An asparagine stood on a target helix with an aspartate one turn away on either side, at one end of a largely acidic site that stretched across to a pair of loops. The target was sirohydrochlorin cobaltochelatase from Clostridiaceae, and the binder was a helical miniprotein of 93 residues. All structures and outcomes described here were computed, and none was measured in an experiment.

Target sequence: MKAILLVGHGSRAKEAKEVFIKVSRELSNRIDKKVYIAFMENANPSIEDAFLKMKEEGIEEVDVLPYFLFEGIHIKEDIPDILRNMKDEFDIEIVFKRPIEYHSLIVDILIDRLKGEGICI

Starting binder sequence: NNEELRKAVIKMFARLVFQVRKQMREYFQEIEETEDEEERERYERLYDKLYPLKEQAYAAQRKLRDGELSREEIEAFRELGKIYEREYLRYAQ

Here is the predicted structure of the unmutated complex.
Amino acid sequence: MKAILLVGHGSRAKEAKEVFIKVSRELSNRIDKKVYIAFMENANPSIEDAFLKMKEEGIEEVDVLPYFLFEGIHIKEDIPDILRNMKDEFDIEIVFKRPIEYHSLIVDILIDRLKGEGICI
Amino acid sequence: NNEELRKAVIKMFARLVFQVRKQMREYFQEIEETEDEEERERYERLYDKLYPLKEQAYAAQRKLRDGELSREEIEAFRELGKIYEREYLRYAQ
């Protein structure tokens, strides 16, 4: 059985978690696949928690999708290190997908934001 | 053989990383939930002590996975893992 794991950085701000969860639900609805969530640091569920749950639910293959705008140290080192440990522990096939980085739709989002409301400083 | 030893040492660091990350999440929860400034600062210091230990353990795993290492080098990493485990125990209260 195949699943998607959406990975966020983790934030002290509870509002950021709510936005992340909303994205995961809309993704799941659009692709008609189960989407698990995890946070890289400082929030539950952890990546380890998500893999335990996926294994218990019979997941054999996972695409790991990082919800990050840029490829920094977390993308290049930390998440791959965690995922290698998860592969060793759970024997789940893992494909680590690219972060958002550049996509023409990002430019469309920025243009839309320019036309929207703002706060004058 | 060297391959079996290498895999065992990688697994030793994996267990350490799991423990460190779990402890860091618990300390972070305390940082967010405690109302006492002095206790919050204590948890922040403990969290900050564990963070580089996590990074060093990952770095060791990368060298073990990517390098062609002699048995002596692999054994040196095993000894390093024991040092990191003792360091973890100093801060995992």
């Amino acid at each position: 059985m195949k699943a998607i794991l959406l990975v966020g950085h983790g934030s002290r701000a509870k509002e950021a978690k709510e936005v992340f969860i909303k994205v995961s639900r809309e993704l799941s609805n659009r692709i008609d696949k189960k989407v698990y969530i995890a946070f890289m640091e400082n929030a539950n569920p952890s990546i380890e928690d998500a893999f335990l749950k996926m294994k218990e639910e019979g997941i054999e293959e996972v695409d790991v999708l990082p919800y990050f705008l840029f490829e920094g140290i977390h993308i290049k080192e930390d998440i791959p290190d965690i995922l290698r440990n998860m592969k060793d522990e759970f024997d789940i096939e893992i494909v680590f997908k690219r972060p958002i980085e550049y996509h023409s739709l990002i430019v469309d989002i920025l243009i839309d934001r320019l036309k929207g409301e703002g706060i004058c400083i | 053989n060297n391959e079996e030893l290498r895999k065992a040492v990688i697994k030793m660091f994996a267990r350490l990383v799991f423990q460190v990350r779990k402890q860091m999440r618990e300390y972070f929860q305390e940082i967010e939930e405690t109302e006492d400034e002095e206790e919050r600062e204590r948890y922040e210091r403990l969290y900050d002590k564990l963070y580089p230990l996590k990074e060093q353990a990952y770095a060791a795993q990368r060298k073990l996975r990517d390098g062609e290492l002699s048995r002596e080098e692999i054994e040196a990493f095993r000894e390093l893992g024991k040092i990191y485990e003792r360091e973890y125990l100093r801060y995992a209260q």

That asparagine, target N85, met A14 on the binder's first helix and Q61 and R65 on its second. The rest of the first helix reached past target E48 toward the loops bearing R12 and N42, while the second lay against target E77, D81 and I82. Each candidate carried mutations in the binder and was compared with the baseline, the best design up to that point.

The first candidate, Q61A, removed a second-helix glutamine that hydrogen-bonded to target N85. It was predicted to be deleterious, and the starting design remained the baseline. No reliable binding pose emerged. Alanine has no polar group to offer an asparagine, so the missing hydrogen bond was the likely cause.

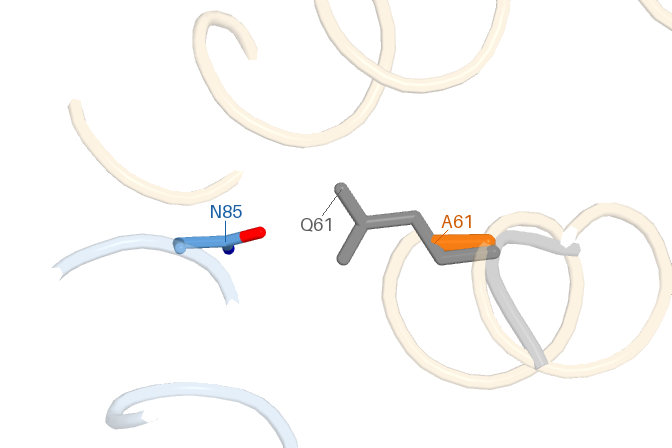
Q61A near target N85, with the variant overlaid on the earlier pose; in all close-ups the old side chain is gray, the new one orange and target residues blue. Only one of the repeated predictions is pictured each time, with dashes for its possible hydrogen bonds; the text goes by what most predictions agree on, which may be fewer bonds.

E32P changed a first-helix glutamate that only grazed target S11 and R12. This mutation was predicted to stabilize the complex and entered the baseline. The proline packed against target R12. Binder R25 also shifted from target S46 to N42 and A43, gaining a hydrogen bond to N44, while binder R62 stopped packing on target D81. Proline usually disrupts helices, but here it may have adjusted the local backbone to sit better against the loops.

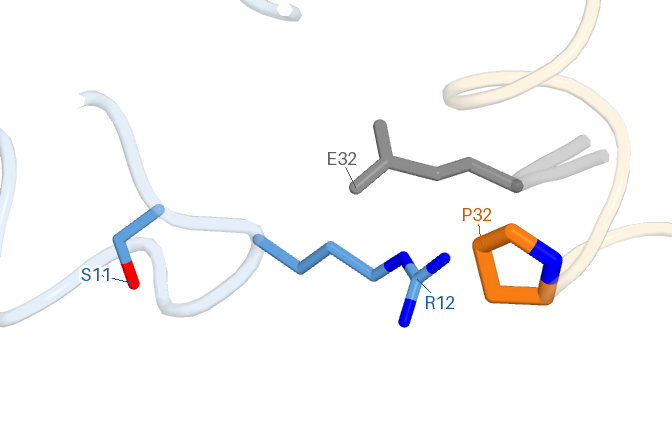
E32P beside target S11 and R12.

R65M replaced a second-helix arginine that packed against target R84, hydrogen-bonded to N85 and formed a salt bridge with D88. The prediction was strongly deleterious, with no dependable pose, and the arginine stayed. Methionine offers a long, flexible chain without the charge or hydrogen-bond donors, which suggested that packing alone was insufficient here.

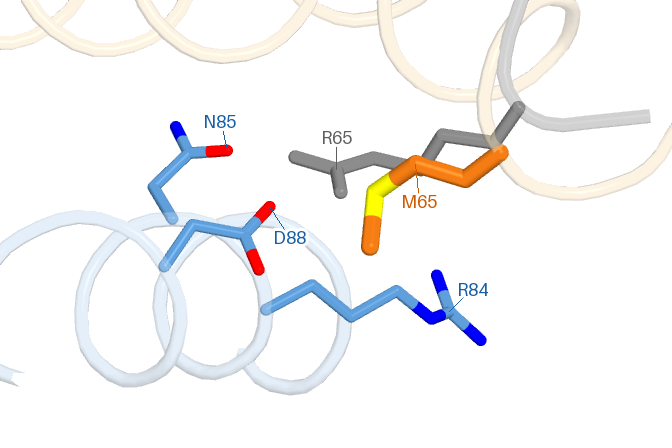
R65M with target R84, N85 and D88.

Next came R25H, at the first-helix arginine now resting on target N42 and A43 and hydrogen-bonding to N44. It was predicted to destabilize the complex severely and was discarded. The binder could not be placed with confidence. A rigid ring close to the backbone may have fitted this loop poorly, where the flexible arginine could bend around it.

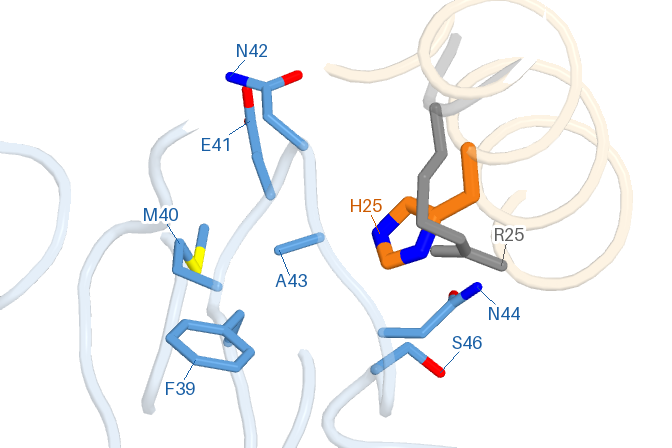
R25H facing the target loop around N42, A43 and N44.

Y58F took the hydroxyl off a second-helix tyrosine that packed on target D81. The change was predicted to be beneficial and was carried forward. Phenylalanine contacted target D78 and I82 as well as D81, and binder R62 resumed packing on D81. The hydroxyl had made no hydrogen bond to the target, so removing it probably let the ring settle more closely without the cost of burying a polar group.

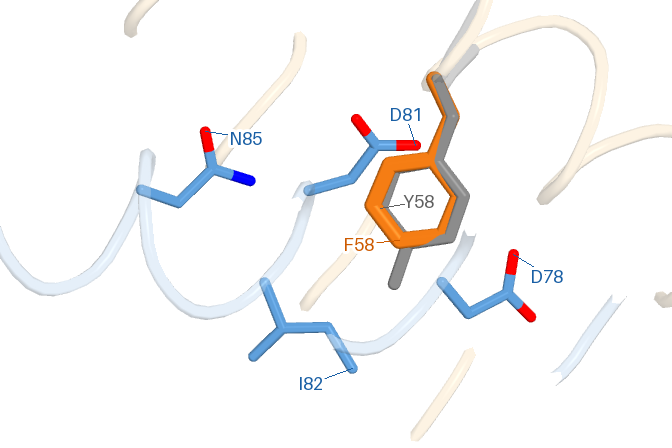
Y58F among target D78, D81, I82 and N85.

R25T returned to the arginine that touched target N42, A43 and N44. Threonine was predicted to stabilize the complex, and this candidate became the baseline. It kept the packing on N42 and A43 but gave up the hydrogen bond to N44, while binder Q29 gained one to the backbone of target N42. A compact side chain may have let the helix approach the loop closely enough for its neighbor to engage.

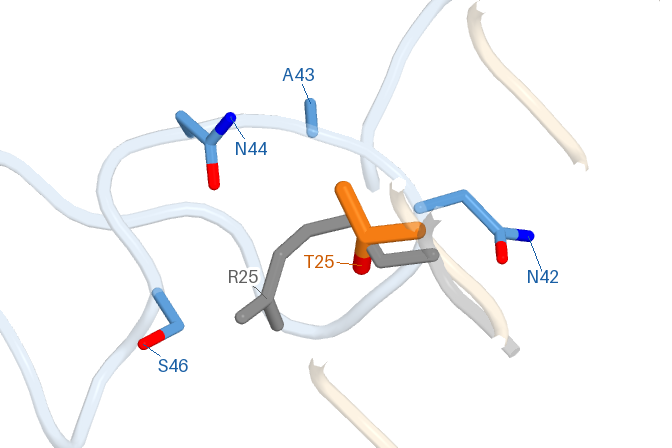
R25T next to target N42, A43, N44 and S46.

Binder R21, on the first helix, hydrogen-bonded to the backbone of target M40, paired with the charge of E48 and packed on I82. Mutating it, as R21Y, was predicted to be highly deleterious, so the baseline stood. Tyrosine packed on target M40, E41 and I82 and hydrogen-bonded to D78, but lost both of the arginine's polar interactions. Binder Y47 also let go of target N42, and binder K54 of target E41. Despite new hydrogen bonds from binder T25 and Y43 to target N42, the ring seemed to disturb more than it replaced.

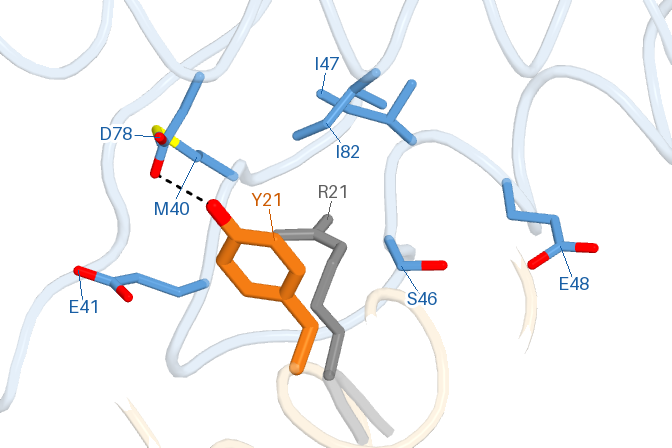
R21Y with target M40, E41, E48, D78 and I82.

K54N altered a second-helix lysine that bridged to target E41 and D78. A large destabilization of the complex was predicted, and the lysine was retained. Asparagine made no lasting contact with the target, and the hydrogen bond to the target N42 backbone passed from binder Q29 to T25. The short, neutral side chain presumably lacked both the reach and the charge to hold these carboxylates.

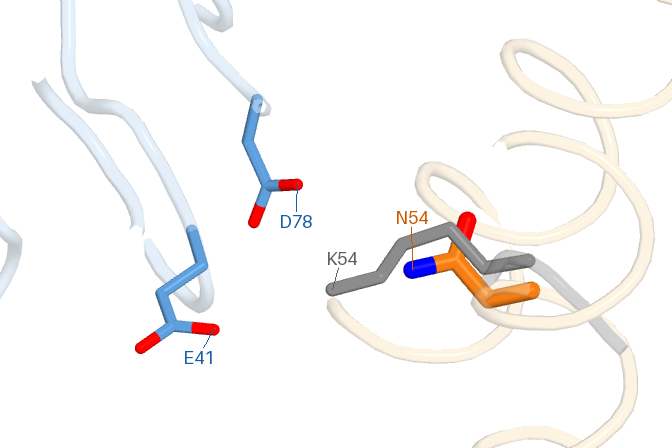
K54N opposite target E41 and D78.

K82R lay on the binder's third helix, where the lysine had no persistent target contact. It was predicted to be neutral and was not adopted. The arginine stayed clear of the target too, as expected for a conservative exchange away from the interface. A salt bridge appeared between binder R62 and target E77, with no evident benefit.

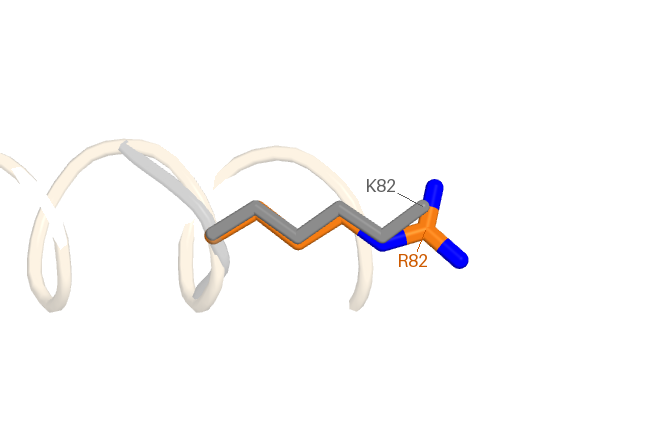
Binder mutation K82R, with no target residue near enough to be drawn.

One candidate combined T25S with F58Y, changing the threonine on target N42 and A43 and the phenylalanine on target D78, D81 and I82. Together they were predicted to be strongly deleterious, and neither was kept. No trustworthy pose was found. Losing the threonine methyl or restoring the ring hydroxyl could each have loosened the packing, but this candidate could not separate the two.

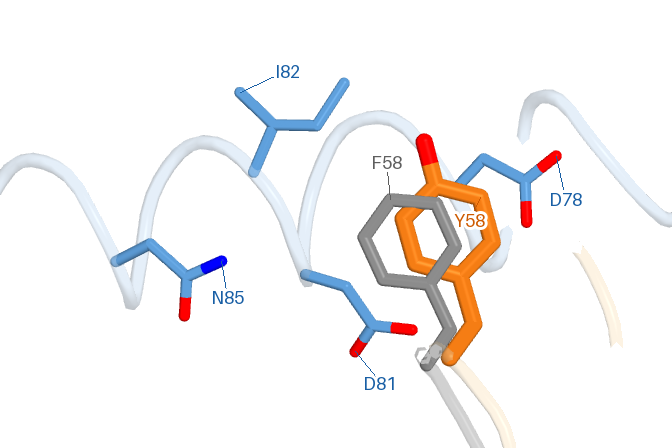
F58Y, from the candidate also carrying T25S, with target D78, D81, I82 and N85.

R21K put another basic residue in place of the arginine touching target M40, E48 and I82. It was predicted to destabilize the complex, though less than tyrosine had, and R21 remained. Lysine preserved the backbone hydrogen bond to M40 and the salt bridge with E48 but no longer packed on I82; binder T25 gained a hydrogen bond to the target N42 backbone. Charge apparently did only part of the job, with arginine's longer, flat-ended side chain supplying the rest.

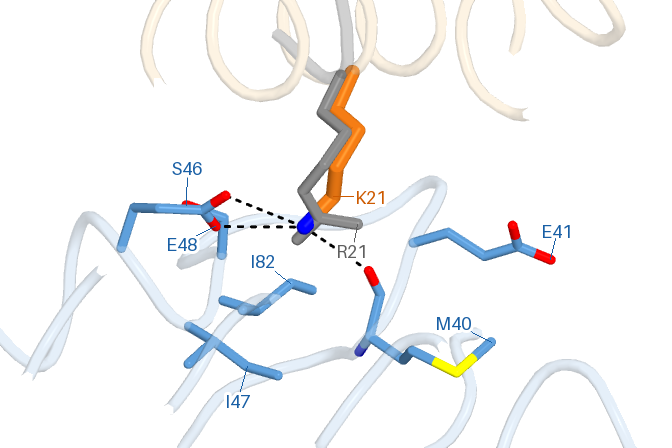
R21K amid target M40, E48 and I82.

A14E introduced a glutamate where a first-helix alanine packed against target N85. The mutation was predicted to be severely deleterious and was dropped. With no convincing pose to inspect, the explanation was tentative: a larger side chain probably crowded N85 and brought negative charge near target D88.

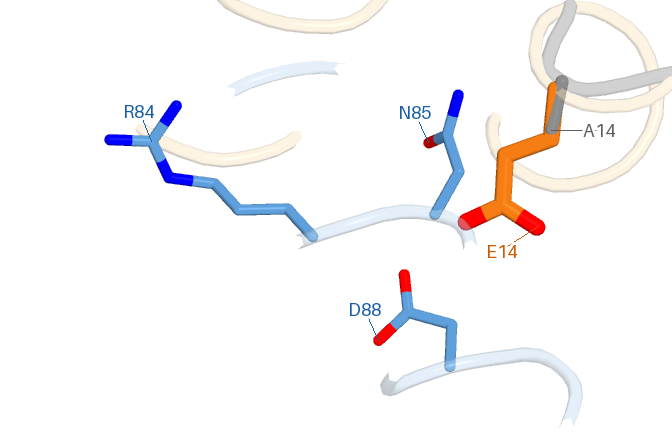
A14E overlaid on the earlier pose, near target R84, N85 and D88.

F58Y was then tried alone, again at the ring lying on target D78, D81 and I82. It was predicted to destabilize the complex greatly, leaving phenylalanine in the baseline. Tyrosine still packed on D81 and I82 but lost D78, and binder R62 gained a salt bridge with target E77. This supported the idea of an unwelcome hydroxyl, although the contacts hardly explained so large a penalty. F58Y could therefore have accounted for the earlier double mutant, leaving the effect of T25S unknown.

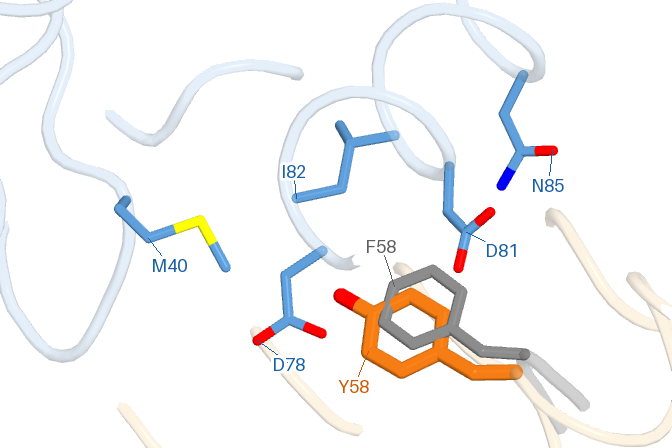
F58Y alone, with target M40, D78, D81, I82 and N85.

T25W placed a tryptophan where threonine packed on target N42 and A43. A strongly deleterious effect was predicted, and the candidate was set aside without a credible pose. Alongside the histidine result, this suggested that the loop had little room for a rigid ring, though it accepted a compact or flexible side chain.

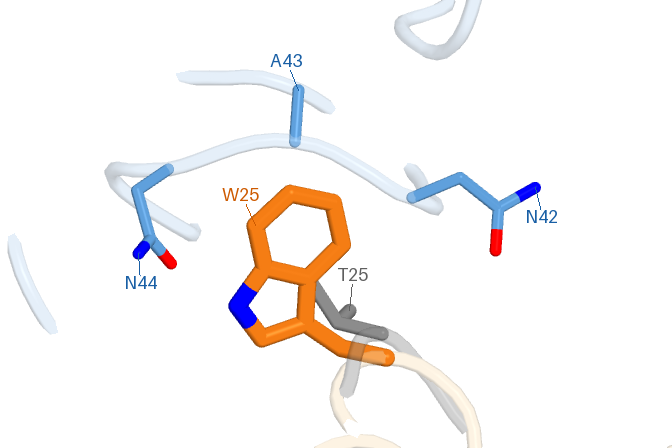
T25W against target N42, A43 and N44.

R65V revisited the arginine engaging target R84, N85 and D88. Valine was predicted to destabilize the complex badly, so the baseline was unchanged. As with methionine, the binder's position was left unresolved. Since a short and a long nonpolar residue fared alike, the shared loss of the salt bridge and hydrogen bond was the simplest explanation.

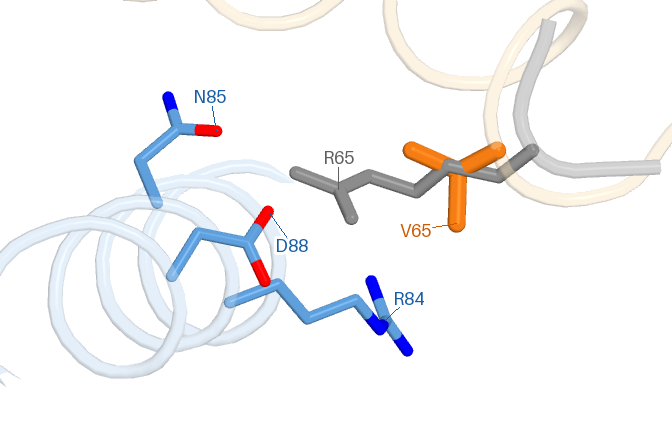
R65V overlaid on the earlier pose, with target R84, N85 and D88.

F18I and T25R were made together on the first helix, where the phenylalanine packed on target E48 and the threonine on target N42 and A43. The pair was predicted to be highly deleterious and was not carried forward. Isoleucine still touched E48, and arginine kept the loop packing and recovered its hydrogen bond to target N44, so the contacts gave no clear reason. Reversing the beneficial R25T probably contributed, but the share due to isoleucine could not be determined.

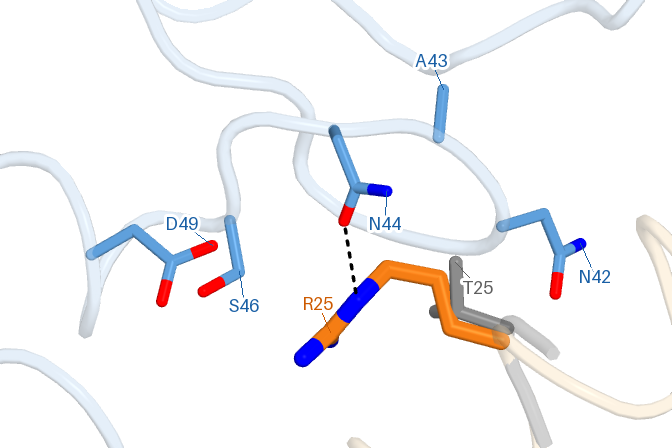
T25R, from the candidate also carrying F18I, near target N42, A43 and N44.

F18L was paired with E55K, changing the phenylalanine on target E48 and a second-helix glutamate that sat close to the like charge of target D78. This combination was predicted to be beneficial, and both mutations joined the baseline. Leucine maintained the packing on E48, while lysine formed salt bridges with target E77 and D78. Turning repulsion into attraction was a plausible source of the gain, although neither mutation was tested alone.

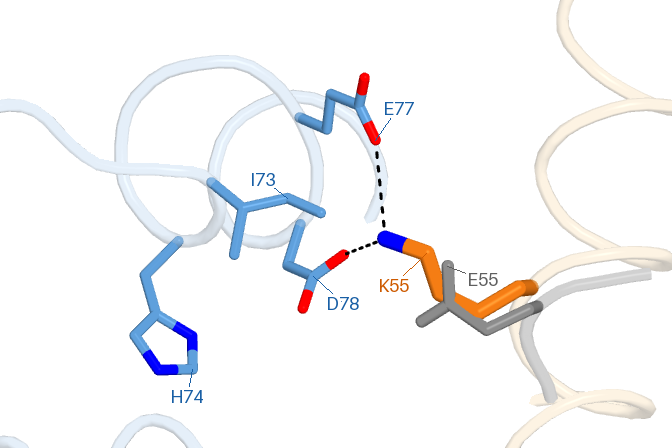
E55K, from the candidate also carrying F18L, with target I73, H74, E77 and D78.

That candidate was the best design overall. With F18L, R25T, E32P, E55K and Y58F, it had a confidently modelled interface and was predicted to form a much more stable complex than the starting binder.

Final binder sequence: NNEELRKAVIKMFARLVLQVRKQMTEYFQEIPETEDEEERERYERLYDKLYPLKKQAFAAQRKLRDGELSREEIEAFRELGKIYEREYLRYAQ

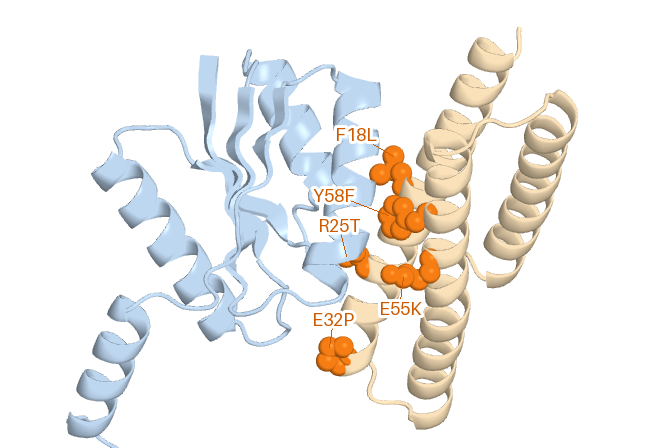
The final complex, with the target pale blue, the binder pale orange and side chains that differ from the start as orange spheres.

Taken together, the predictions favored a binder that met this acidic site with long, basic side chains: R21 for target E48, the M40 backbone and I82; K54 for target E41 and D78; and R65 for target N85 and D88. Lysine at binder position 55, facing target E77 and D78, fitted the same pattern, though it was assessed only together with leucine at 18. Around target N85, they also favored the hydrogen-bonding Q61 and the small A14. Close packing was best served by phenylalanine at binder position 58 against target D81 and I82, threonine at 25 against target N42 and A43, and proline at 32 against target R12. The changes to avoid, according to the predictions, were removing the charge at binder positions 21, 54 or 65, substituting even lysine for R21, trimming Q61 to alanine, and placing glutamate at 14, a ring at 25 or a hydroxyl on the ring at 58.